Side-chain changes in a nanobody designed against cyclic pyranopterin monophosphate synthase

Target, cyclic pyranopterin monophosphate synthase: MVDVAGKPITSREALAECVVRMAPPTLRAVREGTPKGDALQVARVAGIMAAKRTSDLIPLCHPLPLASVDIDFEFVKGGVRVLARARVVGQTGVEMEALTAAAVAGLTLIDMTKGIERGVSIESVRLLEKSGGRSGTWKRPAAGGPR

Starting nanobody (VHH): QVQLVETGGGLVQPGGSLRLSCTASGFTFDDLYENWVRQAPGKGLEWLSGINDRTGRAYYADSVKGRFTISRDNAKNTLYLQMNSLQPDDTAVYFCAKEGIEYPSGSGNEKVKTYWGQGTQVTVSS

Structure prediction before any mutation:
Amino acid sequence: MVDVAGKPITSREALAECVVRMAPPTLRAVREGTPKGDALQVARVAGIMAAKRTSDLIPLCHPLPLASVDIDFEFVKGGVRVLARARVVGQTGVEMEALTAAAVAGLTLIDMTKGIERGVSIESVRLLEKSGGRSGTWKRPAAGGPR
Amino acid sequence: QVQLVETGGGLVQPGGSLRLSCTASGFTFDDLYENWVRQAPGKGLEWLSGINDRTGRAYYADSVKGRFTISRDNAKNTLYLQMNSLQPDDTAVYFCAKEGIEYPSGSGNEKVKTYWGQGTQVTVSS
Repeated sequence: MVDVAGKPITSREALAECVVRMAPPTLRAVREGTPKGDALQVARVAGIMAAKRTSDLIPLCHPLPLASVDIDFEFVKGGVRVLARARVVGQTGVEMEALTAAAVAGLTLIDMTKGIERGVSIESVRLLEKSGGRSGTWKRPAAGGPR
Repeated sequence: QVQLVETGGGLVQPGGSLRLSCTASGFTFDDLYENWVRQAPGKGLEWLSGINDRTGRAYYADSVKGRFTISRDNAKNTLYLQMNSLQPDDTAVYFCAKEGIEYPSGSGNEKVKTYWGQGTQVTVSS
């Protein structure tokens, strides 16, 4: 568990993505209906719950009373992009909560579509932005900038 | 302004029934799904049921299958959840959610827009 003694209480926010790749027939099914139902809403609920349970899964994360967790989706070329935003007022950041939410939502998309396409996969899970705290604001460069 | 308004919540005894309604107003868009989700005190969100707007096909979580029925009245732009055999564990705030696609005016990605109501309280107790 990370020691937060002496850190200021601030508004802290993180945005993460999970890109899920799927073939065109599978993507149509996500849009129009899968045999298991609404893949996007089920994934959203799973991701929100995962954010709230991140400290159960990531050993050094503190339990956090999240102020909000928002999950959105975009249809992108060859897949679905999950965008997860977590926010807290507290002494530690929420990067892992956003990442966990995005990842679990992506895994849920795989679960909801695996009967249509066995090869649905997560291409990437990445932090896009963080703000608040001592280190300030960070945004991922669009072209894969500094790592 | 897009609004979703849930009604029909209240206090009911174990074994009783309620029908929730969710009326949409403010605009029309191409819906993908309409869903019911609940949040019990001190617990997380639970997806309950969805209906495909185009086909009318309904889907249920195992926890409510056989007890709850989702339906839609297109003329009234209203979503329903019929809840039978209610038990104390069904006590929660119930939300409806509507999904639709936001199409870009130029190049860009289609975004999934989801609208939530403010919720209606259901309390099951003797």

The site on the target spans R31 and E32, the loop from G33 to D38, a helix bearing Q41 and R44, and a strand around F73 to V76. The binder's CDR1 and CDR2 meet the loop, its framework covers the helix, and CDR3 pairs with the strand. Numbering is sequential along each chain, and residues belong to the binder unless assigned to the target.

All structures and outcomes are computed, and none is confirmed by experiment. Each variant is made from, and compared with, the best design so far, called the template.

Variant 1, Y33K, replaces a CDR1 tyrosine that rests against target G33, G37 and D38 and hydrogen-bonds to the target G37 backbone. The prediction is an improvement on the starting design. K33 forms a salt bridge with target D38 and hydrogen bonds to the backbone of target V30 and R31, suggesting that its flexible amine suits this oxygen-rich patch. Y33K is carried forward.

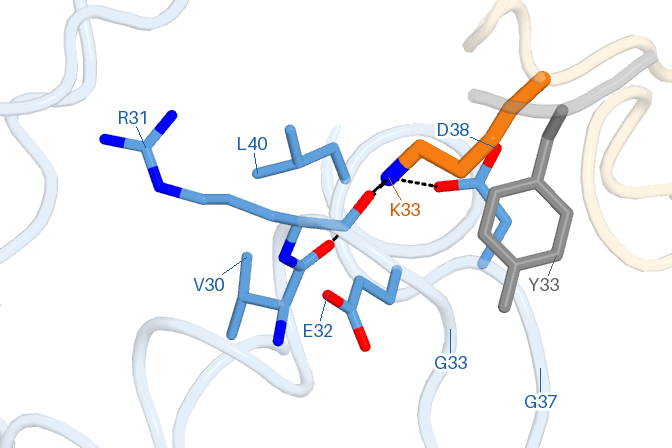
Y33K beside target V30, R31, G37 and D38, with the old side chain gray, the new one orange and target residues blue. Here and below, any dashes link polar atoms that lie close in one sampled model; the text follows the consensus of the predictions, so the two can differ.

Variant 2, I101W, enlarges a CDR3 residue that touches target F75. The modelled binder becomes far less sticky toward the target. W101 finds no steady contact, and N109 loses its hydrogen bond to target E74. The indole may be too bulky to sit here without disturbing its neighbors.

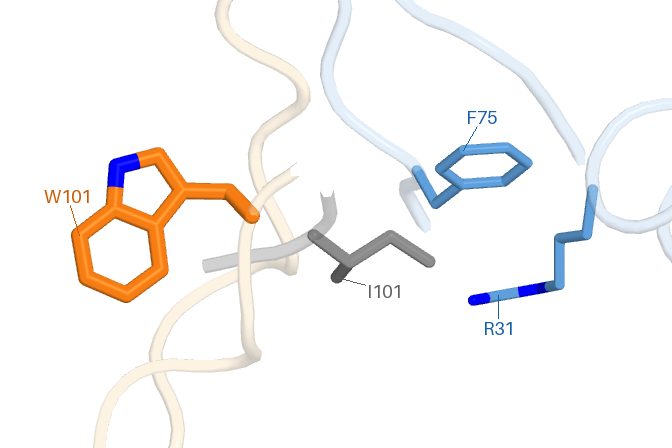
I101W with target R31 and F75.

Variant 3, T55S, trims a CDR2 residue with no stable target contact. Predicted affinity is roughly maintained, and the template keeps T55. Serine also stays clear of the target, which probably explains why the methyl group matters little.

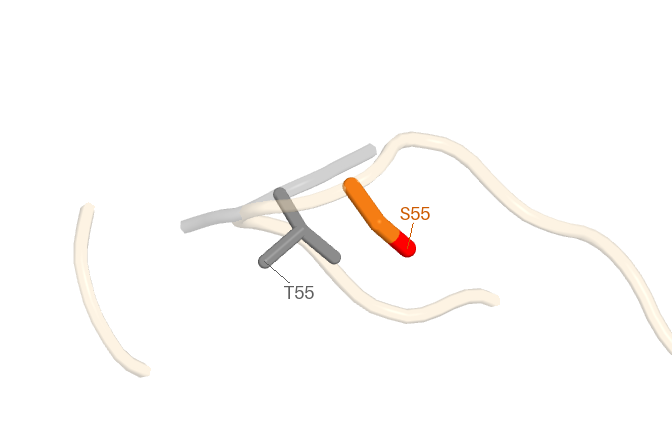
T55S, with no target residue near enough to draw.

Variant 4, N35Q, lengthens a CDR1 side chain that hydrogen-bonds to target D38 and lies against target Q41. The computed verdict is a large loss. Q35 still touches target Q41 but now directs its hydrogen bond there as well. The shorter asparagine apparently places the amide better for target D38.

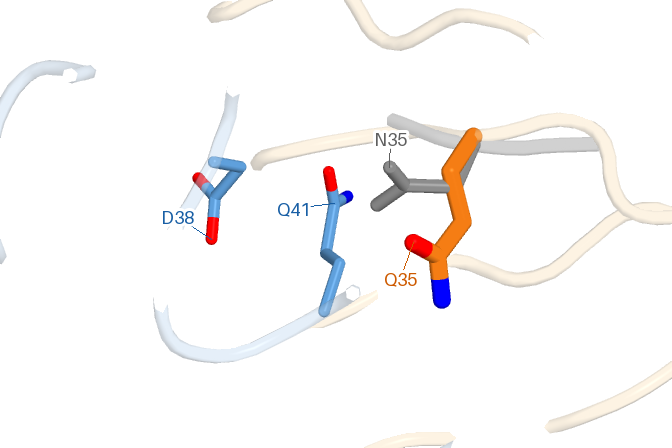
N35Q with target D38 and Q41.

Variant 5, K33V, removes the lysine that pairs with target D38 and bonds to the backbone of target V30 and R31. Predicted binding drops. V33 merely leans on target D38, and a nonpolar side chain likely offers too little to this polar loop.

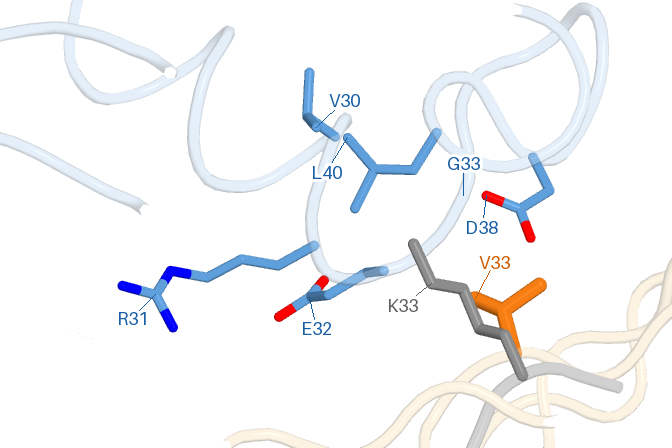
K33V with target V30 to G33, D38 and L40.

Variant 6, N35L+I101W, replaces both the asparagine contacting target D38 and Q41 and the isoleucine on target F75. Relative to the template, modelled binding deteriorates sharply. L35 touches target Q41 but cannot hydrogen-bond to target D38, while W101 does reach target F75 here. K33 and N52 each lose a bond to the target backbone, and new salt bridges from K111 and K113 to target E74 and D72 evidently do not compensate. I101W is costly alone, so the share due to N35L is uncertain.

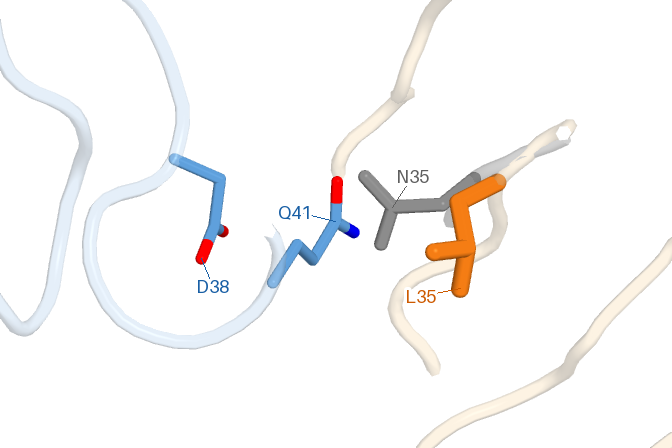
N35L with target D38 and Q41.

Variant 7, N52D+K111A, alters a CDR2 asparagine bonded to the backbone of target E32 and a CDR3 lysine lying against target E74. The prediction is a regression from the template. D52 only grazes target E32, and A111 scarcely reaches target F73 and E74. I101 and N109 also lose contacts with the strand. Repulsion from target E32 and a looser CDR3 are both plausible causes, which this pair cannot separate.

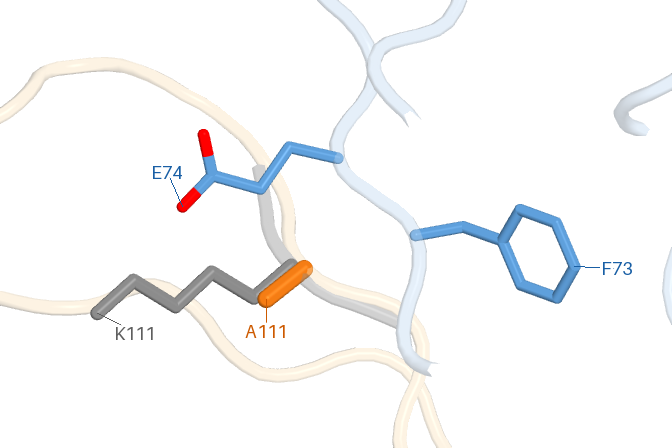
K111A with target F73 and E74.

Variant 8, N35T+V112W, changes the asparagine bonded to target D38 and a CDR3 valine nestled among target L40, F73 and F75. The binder is expected to hold the target less tightly. T35 hydrogen-bonds to target Q41 instead. W112 keeps the backbone pairing with target F73 and touches target L40 and F75, but I101 loses its contact with the latter. Either the redirected bond or crowding by the indole could be responsible.

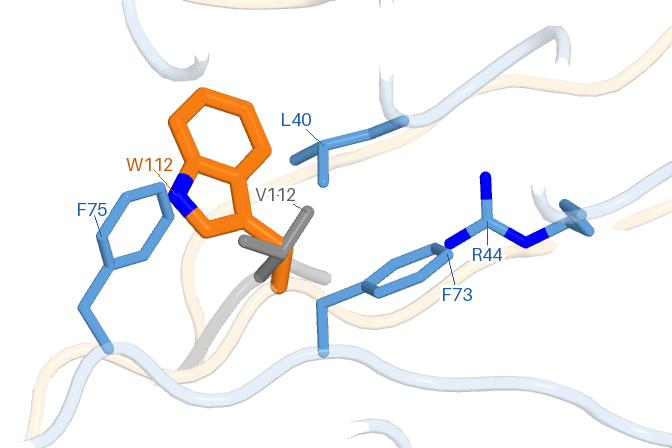
V112W with target L40, R44, F73 and F75.

Variant 9, N35P, puts proline in place of the asparagine that engages target D38 and Q41. Predicted affinity worsens greatly. P35 hardly meets target Q41, and framework V37 comes away from target V45. Proline cannot donate a hydrogen bond and may also distort the local backbone.

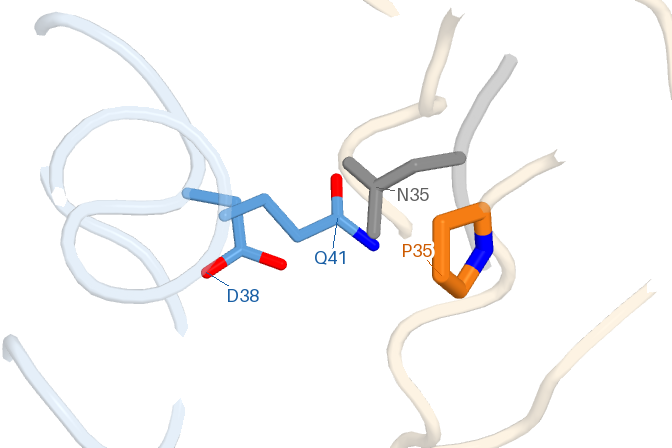
N35P with target D38 and Q41.

Variant 10, E99K, reverses the charge of a CDR3 glutamate sitting close to the likewise negative target D38. The computed result is a heavy loss. K99 gains a salt bridge with target D38 and touches target L40, but K33 loses its own bridge and its bond to the target V30 backbone. The lysines seem to compete for one carboxylate, so relieving an apparent repulsion disrupts a useful arrangement.

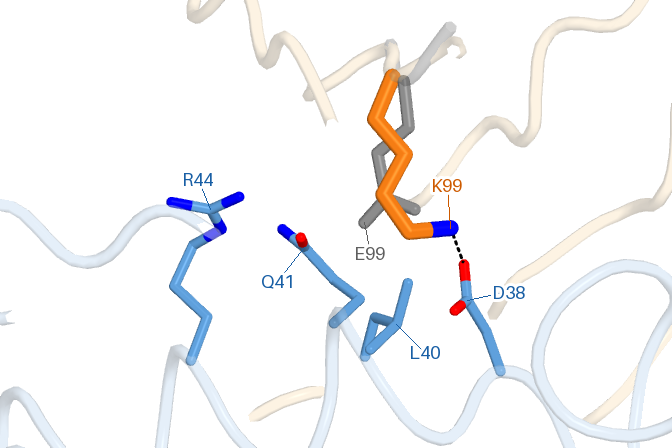
E99K with target D38, L40, Q41 and R44.

Variant 11, T114S, removes a methyl group from a CDR3 threonine that touches and hydrogen-bonds to target R44. Predicted binding rises. S114 remains against target R44 but bonds to target Q41, although W47, N109 and E110 each give up a contact. A smaller hydroxyl side chain may settle more easily against the helix. T114S joins Y33K in the template.

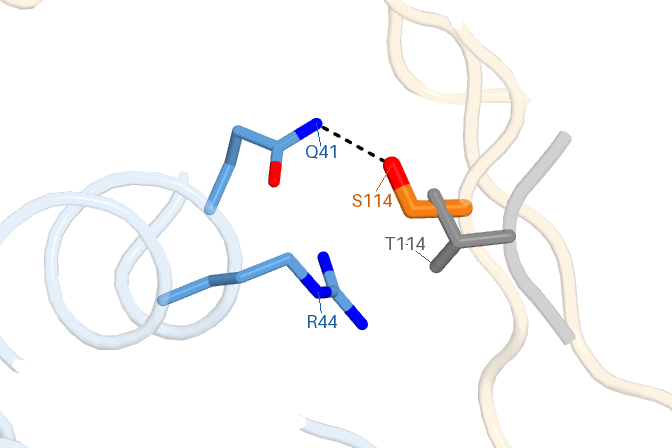
T114S with target Q41 and R44.

Variant 12, K33H+E34Q, replaces the lysine engaging target V30, R31 and D38 and neutralizes a neighbor with no steady target contact. Modelled binding improves on the template. H33 lies against target E32 and D38 and bonds to the backbone of the former, while Q34 stays out of contact. D31 and L32 now touch target R31, and Y59 touches target G33, though E99 loses a salt bridge with target R44. A closer fit around the loop may explain the gain, but neither change can be credited alone. Both are carried forward.

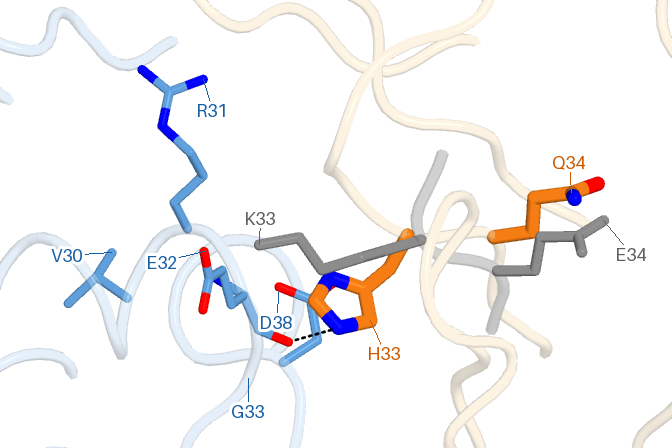
K33H+E34Q with target V30 to G33 and D38.

Variant 13, H33S, shrinks the histidine that contacts target E32 and D38. The prediction is essentially no difference from the template, which retains H33. S33 hydrogen-bonds to target D38, and N35 and N52 gain contacts, while R54 loses its salt bridge with target E32. A well-placed hydrogen bond thus appears to matter more here than a ring or a charge.

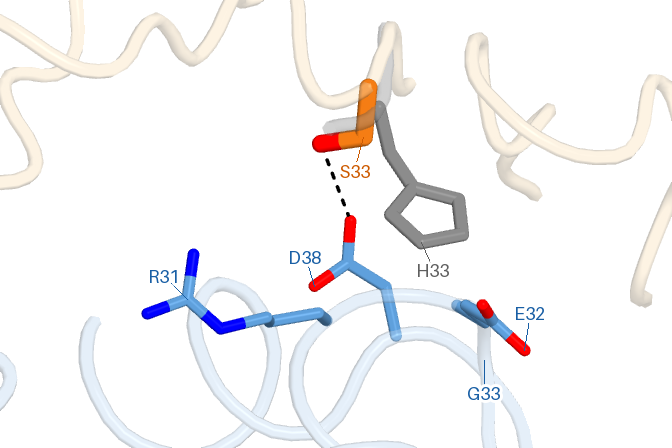
H33S with target R31, E32, G33 and D38.

Variant 14, E110Y+K111R, changes a glutamate that forms a salt bridge with target R31 and a backbone pair with target F75, plus a lysine touching target D72 and E74. The modelled binder is about as sticky as before, and neither change is kept. Y110 preserves the backbone pairing and hydrogen-bonds to target R31. R111 bridges to target E74 and touches target L83, but approaches the positive target R81. Gains and costs may cancel.

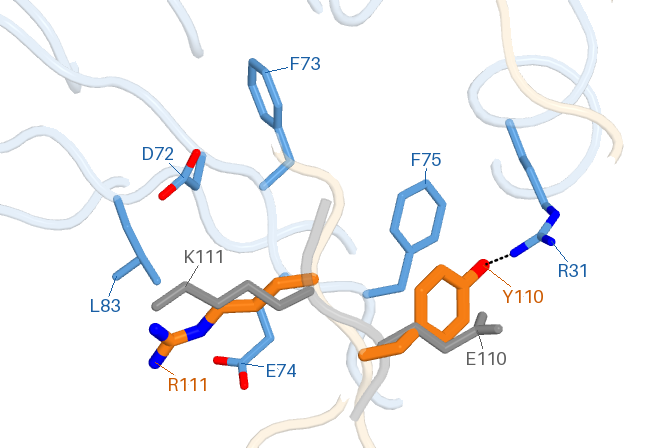
E110Y+K111R with target R31, D72 to F75 and L83.

Variant 15, S114L, replaces the serine that bonds to target Q41 and rests on target R44. Predicted affinity falls steeply. L114 contacts target R44 and F73 and makes a backbone hydrogen bond with target D72, but the bond to target Q41 disappears. So do the bonds from V112 to target R44 and from H33 to target E32, suggesting that the added bulk shifts the binder.

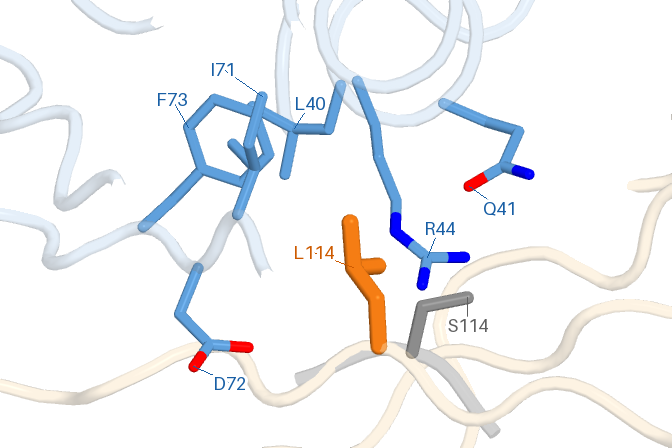
S114L with target Q41, R44, D72 and F73.

Variant 16, D31N, neutralizes a CDR1 aspartate that touches target R31. Computed binding persists nearly unchanged, and the template keeps D31. N31 has no steady contact, and W47, R54 and Y59 each lose an interaction. The contacts do not explain why this costs so little.

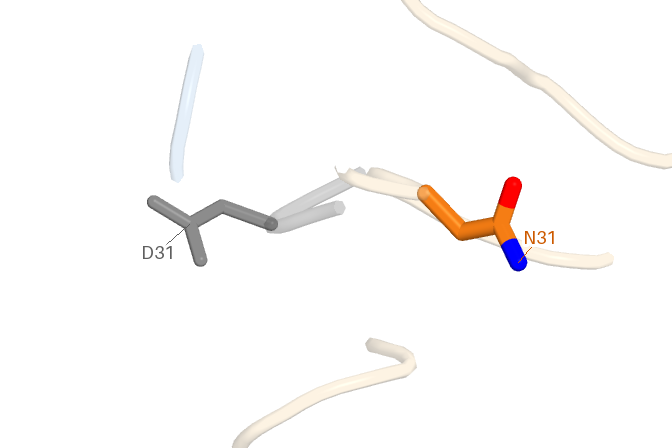
D31N, with the old binder laid onto the new pose and no target residue near enough to draw.

The best design overall is variant 12, which carries Y33H+E34Q+T114S relative to the start. It is predicted to bind far better than the starting nanobody, and its interface is modelled with confidence.

Final sequence: QVQLVETGGGLVQPGGSLRLSCTASGFTFDDLHQNWVRQAPGKGLEWLSGINDRTGRAYYADSVKGRFTISRDNAKNTLYLQMNSLQPDDTAVYFCAKEGIEYPSGSGNEKVKSYWGQGTQVTVSS

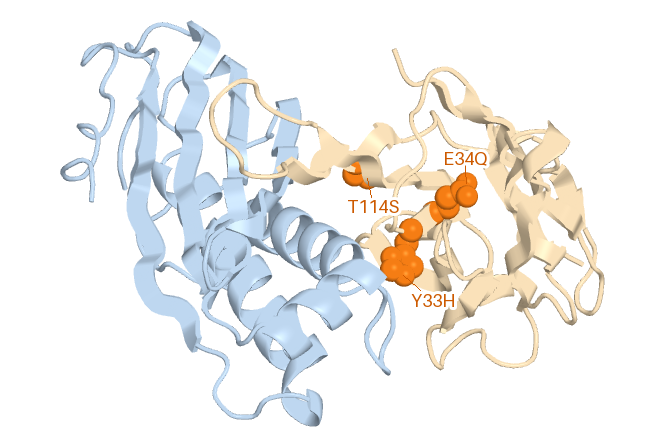
The final complex, with the target pale blue, the binder pale orange and side chains that differ from the start as orange spheres.

At the target loop, the predictions favor precisely placed polar groups. Asparagine is preferred at binder position 35, since every variant replacing it loses the hydrogen bond to target D38 and fares worse. At position 33, lysine outperforms tyrosine and valine, while histidine or serine does better still when accompanied by Q34.

Along the target helix, the favored design sets a small serine at 114 beside target Q41 and R44, with hydrophobic cover from the unvaried framework residues V37, L45, W47 and W116. At the target strand, it pairs the backbones of 110 and 112 with target F75 and F73 and keeps modest aliphatic side chains at 101 and 112. D31N, T55S and E110Y+K111R are tolerated. The predictions disfavor tryptophan at 101, leucine at 114, lysine at 99 alongside K33, and the pairs N52D+K111A and N35T+V112W.